User: The target is a peptidase YpeB-like protein from Arenicella.

Target sequence: MKHLNTLAAASSLLVATLAPIHSAQAAEVSSAGQAISICKEKAQIAHPDYKMSKSTKIREKRGVYNITLKVITEAENIKAYCKVTKDGEVSYAKA

Starting nanobody, numbered sequentially: DVQLVESGGGLVQPGGSLRLSCAASESISSINLMAWYRQGPGEQRELVAVIGSGIAIEYADSVKGRFTISRDNAKNMVYLLMSNLRPEDTAVYYCNRFRRDPWGQGTQVTVSS

Co-folded model of the target and the binder:
Amino acid sequence: MKHLNTLAAASSLLVATLAPIHSAQAAEVSSAGQAISICKEKAQIAHPDYKMSKSTKIREKRGVYNITLKVITEAENIKAYCKVTKDGEVSYAKA
Amino acid sequence: DVQLVESGGGLVQPGGSLRLSCAASESISSINLMAWYRQGPGEQRELVAVIGSGIAIEYADSVKGRFTISRDNAKNMVYLLMSNLRPEDTAVYYCNRFRRDPWGQGTQVTVSS
Repeated sequence: MKHLNTLAAASSLLVATLAPIHSAQAAEVSSAGQAISICKEKAQIAHPDYKMSKSTKIREKRGVYNITLKVITEAENIKAYCKVTKDGEVSYAKA
Repeated sequence: DVQLVESGGGLVQPGGSLRLSCAASESISSINLMAWYRQGPGEQRELVAVIGSGIAIEYADSVKGRFTISRDNAKNMVYLLMSNLRPEDTAVYYCNRFRRDPWGQGTQVTVSS
């Protein structure tokens, strides 16, 4: 059982408590579609003028989904990179 | 039109814990992003936490490591578990869809010794 005293940005570390991870959130990412959905959610959170996004590239290697998004905002189109591990760790960055 | 009702606020001492609840009038399983916000005395409303339909979660820097957002789609509930509360966490807390109007009544949290 993981230590949950440090709630990281990744969902598995932010859920504190006695049950394993953590109410209705998925503990495991099992498909590319699920990973893309998570990445689009991160983009919507990150960009106040977000309108939509599309995945333009996806690659899975060694349990990591590497996703490139085109993020369409009111101000501009943004390229972003998103990594999602099968255990639910997520990183998101503007290119 | 989804109605959202916040509850679980109250008076607590510094270092204490509270769990806030947000009950939705309809299924939230199709709502991608749900959020908690707060507004302290004389302050603007600020984002506290966001949770997606998947595992996407973000927190304001001021609450990271102390607050946990969760959702239970089967019960149409969103929760905010607040621990190690500080006086600056005193605010009315609101649940809503991320970046949507209108706002409910909120639930008052007061952290005072």

Every effect described here is computed from predicted structures, and neither structures nor outcomes are measured.

The first trial is S53L, in the nanobody's CDR2. S53 hydrogen-bonds to target E41 through both backbone and side chain. What happens?

Reply: The ranking stays about level, so the edit is not kept. L53 retains only the backbone bond, and the binder shifts. The serine hydroxyl appears dispensable.

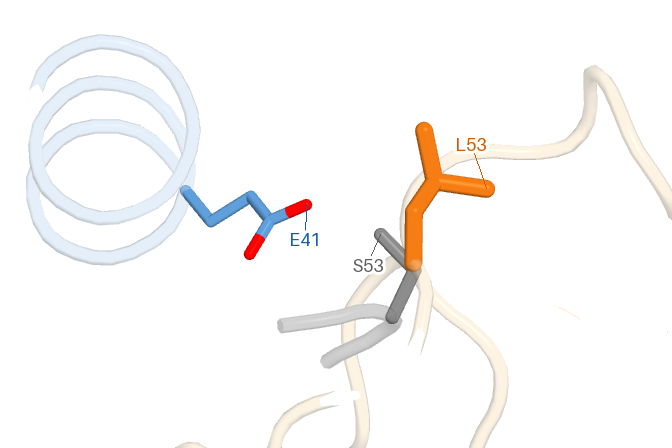
S53L beside target E41, with the old side chain gray, the new one orange and target residues blue. Throughout, dashed lines are the polar contacts of just the one model drawn; a bond that most other predictions lack is treated as absent in the text.

User: What about E58D? This CDR2 glutamate forms a salt bridge with target K42 and rests against I45.

Reply: Predicted binding hardly changes, and E58 stays. The shorter aspartate only grazes both residues, suggesting that the salt bridge contributes little.

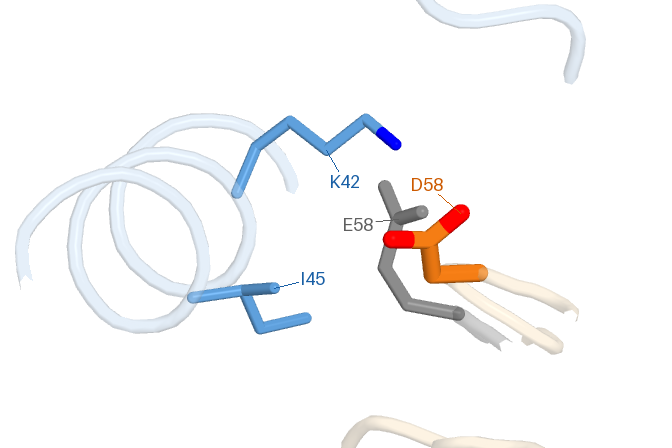
E58D with target K42 and I45.

User: Next is L33N+S53Y+G54R. L33, in CDR1, lies against target E41, Q44 and I45, while S53 and G54 hydrogen-bond to E41.

Reply: This ranks lower, and no reliable binding mode emerges. Lost hydrophobic contact or crowding near target E41 could be responsible, but the edits cannot be judged separately.

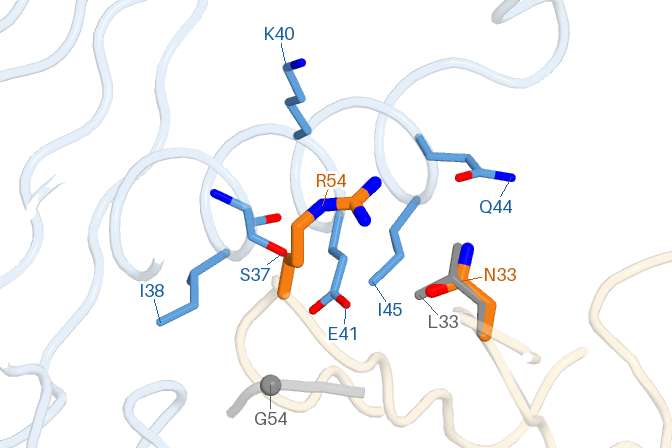
G54R and L33N laid onto the earlier pose, near target S37, I38, E41, Q44 and I45.

User: And I57L? In CDR2, I57 makes a backbone hydrogen bond to target K42.

Reply: It is predicted to strengthen binding greatly and becomes the best design so far. L57 keeps that bond and settles against target E41 and I45, while the binder shifts and G54 and A56 lose contacts. Leucine branches farther from the backbone than isoleucine, which may let it fit against the target's helix.

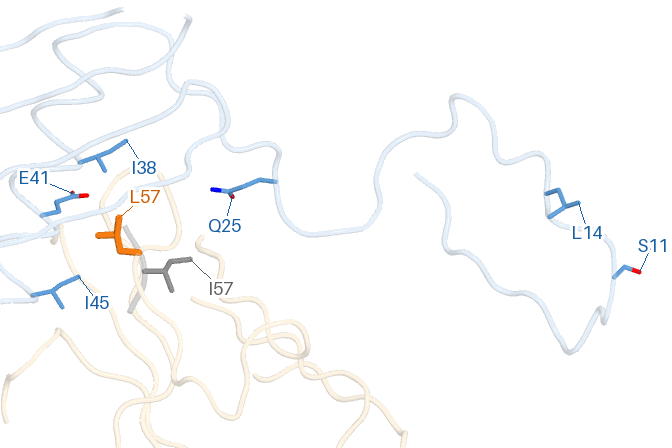
I57L with target residues including I38, E41 and I45.

User: Then L57M, replacing the leucine that now touches target E41 and I45 and bonds to K42?

Reply: The design ranks far lower, so L57 stays. Methionine keeps only the backbone bond, and the earlier G54 and A56 contacts return. As with isoleucine, hydrophobicity alone seems insufficient, which points to leucine's shape.

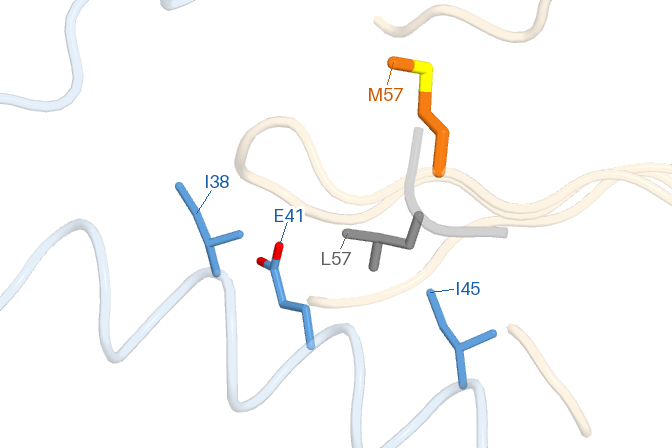
L57M with target I38, E41 and I45.

User: How does G54A fare? G54 has no consistent target contact at this point.

Reply: It is expected to help and is carried forward. A54 merely brushes target A27 and Q34, so contacts explain little. Alanine may restrain the loop by allowing fewer backbone conformations.

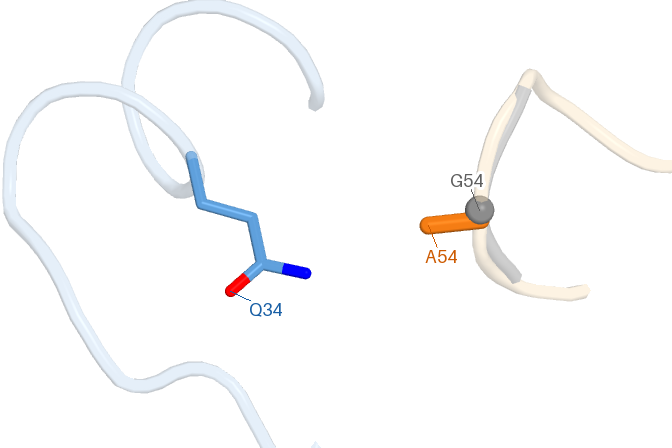
G54A near target Q34.

User: Now M34L+I55G+L57I. M34, in CDR1, has no regular contact. I55 rests on target I38 and G88, and L57 on E41, K42 and I45, with its backbone bond to K42.

Reply: The ranking is much the same, and the set is not kept. I57 retains just its backbone bond. However, the backbones of G55 and A54 now bond to target E41, and A54 nestles against S37 and I38. These gains may offset losing the leucine.

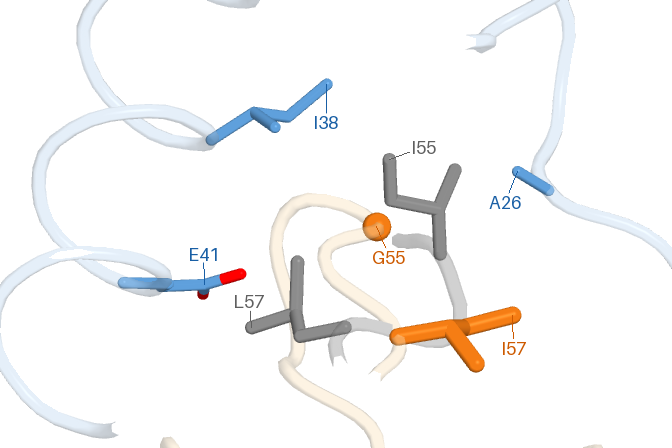
L57I and I55G near target A26, I38 and E41, with the old binder laid onto the new pose.

User: What does V50W do? V50, in CDR2, touches target I45.

Reply: A large weakening of binding is predicted, with no dependable placement for the nanobody. Tryptophan is probably too bulky for the space beside target I45.

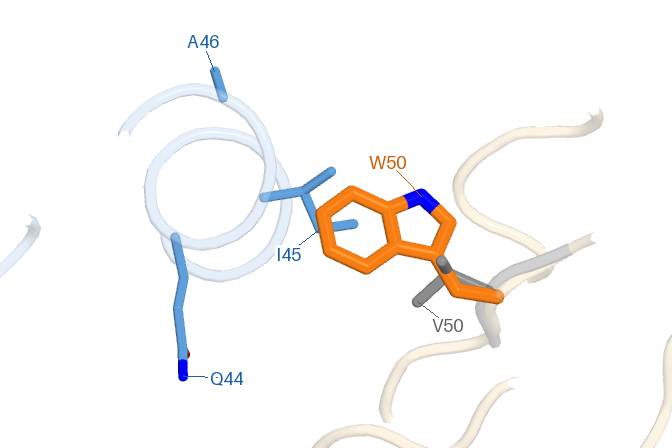
V50W laid onto the earlier pose, near target Q44, I45 and A46.

User: Consider M34L+S53L+I55G. M34 makes no lasting contact, S53 bonds to target E41, and I55 lies on I38 and G88.

Reply: This ranks higher and becomes the best design so far. The backbones of L53, A54 and G55 all bond to target E41, and A54 fits against S37 and I38. L34 stays out of contact, and L57 loses its packing on target E41, K42 and I45. Both trials containing M34L+I55G show the new backbone bonds, plausibly because glycine lets the loop wrap around the glutamate, though no variant isolates it.

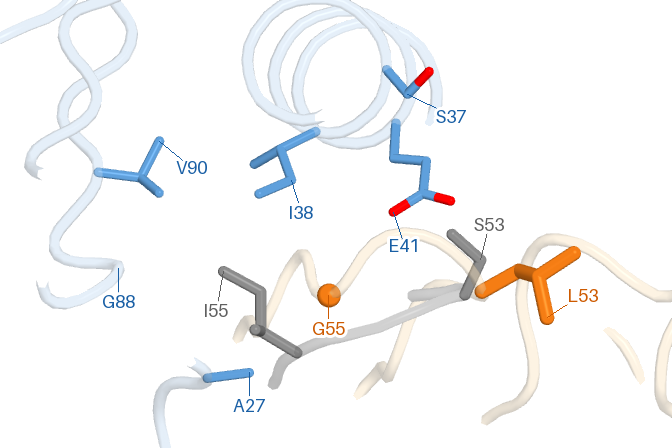
I55G and S53L with target residues including S37, I38, E41 and G88.

User: What of A56K+Y59H+F98T? A56 bonds to target E41 through its backbone and touches E41 and K42. Y59 has no stable contact, and F98, in CDR3, sits on target I45.

Reply: Together they are expected to hurt badly, and the complex becomes uncertain. A lysine might be crowded and repelled by target K42, and threonine offers less surface to I45, but their shares are unknown.

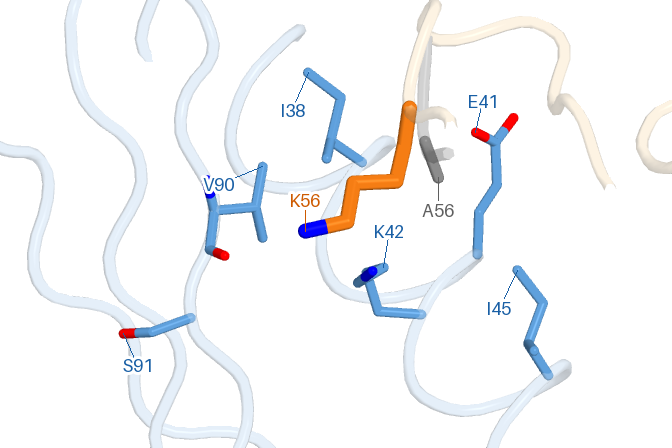
A56K laid onto the earlier pose, near target residues including E41, K42 and I45.

User: And G52V, at a CDR2 glycine that only skims target E41?

Reply: It ranks far lower, with no trustworthy pose. Valine may collide with the helix or distort the loop around target E41. A residue with little contact can still matter by leaving room.

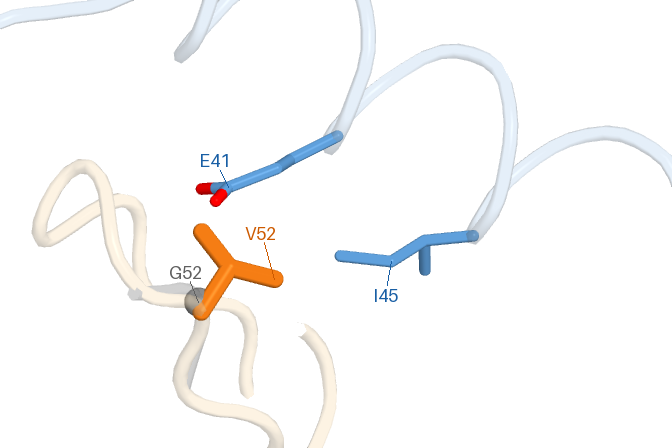
G52V laid onto the earlier pose, near target E41 and I45.

User: Next comes L53E+G55N+R99S. L53 and G55 make backbone bonds to target E41. R99, in CDR3, bonds to the backbone of target Q44, I45 and H47 and leans on P48.

Reply: Predicted binding weakens sharply, and no convincing complex forms. The set puts a negative charge near target E41, replaces a flexible glycine and removes arginine's reach. Any of these could contribute.

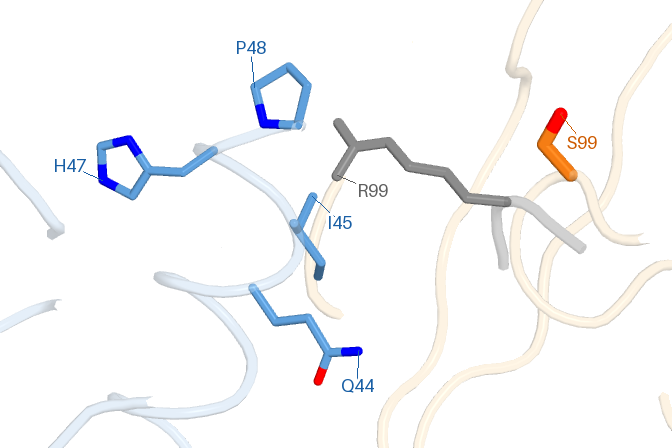
R99S laid onto the earlier pose, near target Q44, I45, H47 and P48.

User: How about L33H+A54R+E58N? L33 contacts target E41, Q44 and I45. A54 touches S37 and I38 and bonds to E41, while E58 pairs with K42 and touches I45.

Reply: The ranking falls a long way, and the nanobody's position is unresolved. Arginine may not fit alanine's niche, and histidine may replace leucine poorly, but no single cause is established.

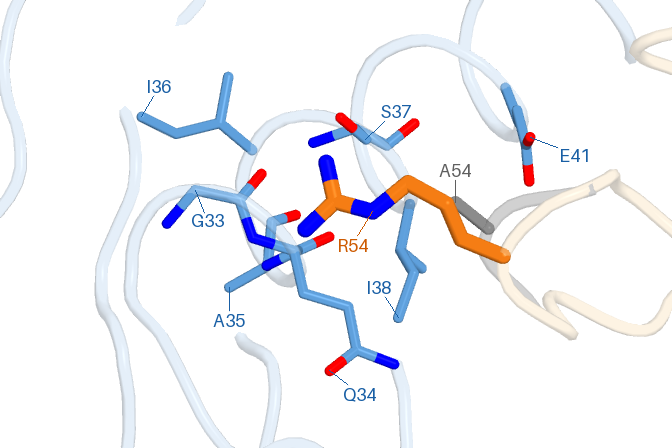
A54R laid onto the earlier pose, near target residues including S37, I38 and E41.

User: What happens with F98N, where the phenylalanine rests on target I45?

Reply: It is expected to hurt. N98 only grazes target Q44, and neighboring R99 loses its bonds to Q44 and I45 and its contact with P48. The ring likely both covers I45 and positions the arginine.

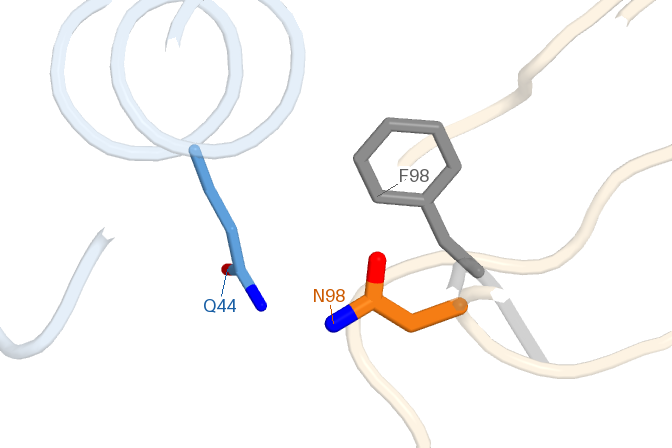
F98N near target Q44, with the old binder laid onto the new pose.

User: And R99T, at the arginine that bonds to the backbone of target Q44, I45 and H47 and touches P48?

Reply: This ranks lower. The binder shifts, and T99 finds no consistent contact. Arginine can donate hydrogen bonds to the carbonyls exposed at a helix's end, which threonine is probably too short to reach.

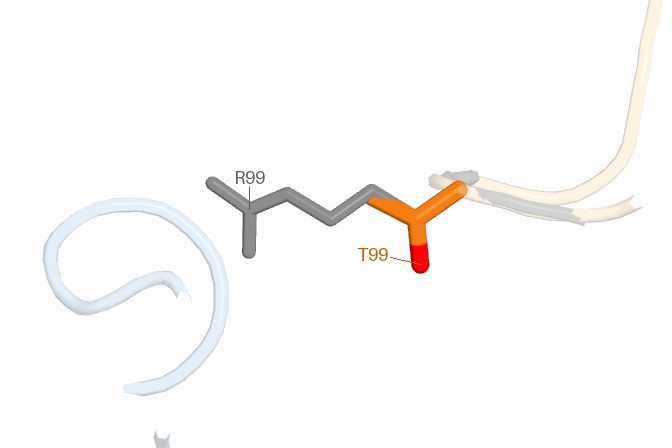
R99T, with the old binder laid onto the new pose and no target residue close enough to draw.

User: What does E58D do in this design, where E58 still pairs with target K42 and touches I45?

Reply: Again predicted binding is about unchanged, and E58 stays. D58 touches target I45 without the salt bridge, further evidence that this pairing is optional.

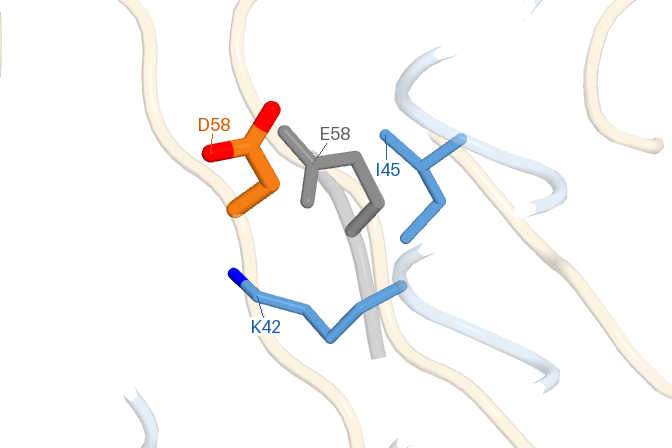
E58D beside target K42 and I45.

User: Then L33R, replacing the leucine against target E41, Q44 and I45?

Reply: It is predicted to weaken binding greatly, leaving no credible pose. Although target E41 offers an opposite charge, this spot seems to need a compact hydrophobic group. That also fits the results for the sets containing L33N and L33H.

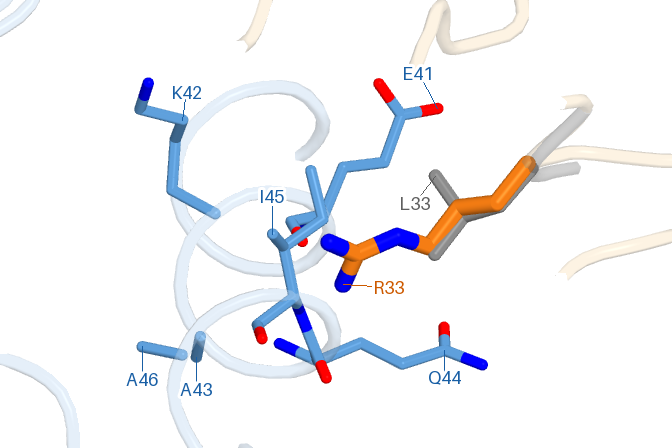
L33R laid onto the earlier pose, near target residues including E41, Q44 and I45.

User: Which design is best overall?

Reply: The one carrying M34L+S53L+G54A+I55G+L57 in place of the original I57 ranks far above the start, with a confidently predicted interface. Its L57 and framework T68 also touch target Q25.

Final sequence: DVQLVESGGGLVQPGGSLRLSCAASESISSINLLAWYRQGPGEQRELVAVIGLAGALEYADSVKGRFTISRDNAKNMVYLLMSNLRPEDTAVYYCNRFRRDPWGQGTQVTVSS

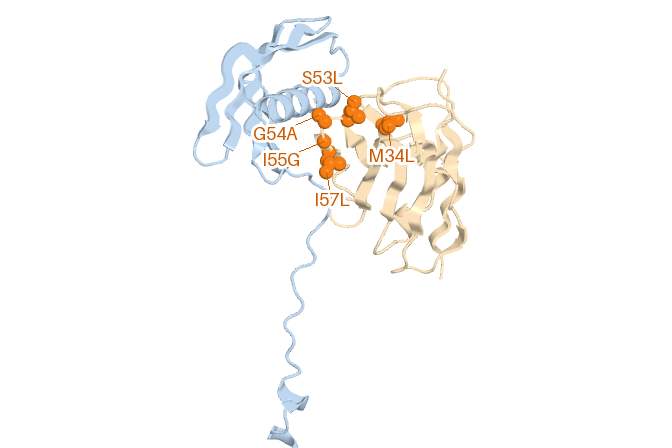
The final complex, with the target pale blue, the binder pale orange and side chains that differ from the start as orange spheres.

User: What does this target want from a binder?

Reply: The predictions favor gripping one target helix, chiefly at E41 and I45. Target E41 takes backbone hydrogen bonds from binder positions 53 to 56, in a loop with small residues at G52, A54, G55 and A56. Target I45 suits hydrophobic partners: binder L33, V50 and F98. Binder R99 supplies a long hydrogen-bond donor at the helix's end.

At binder position 57, whose backbone bonds to target K42, leucine is favored over isoleucine or methionine, although its packing changes as the loop does. Position 58 accepts either acidic residue.

The predictions argue against added bulk at binder positions 50 and 52, arginine at 33, and short polar replacements for F98 or R99. Long charged residues at 54 and 56 also look unfavorable, though they appear only alongside other edits.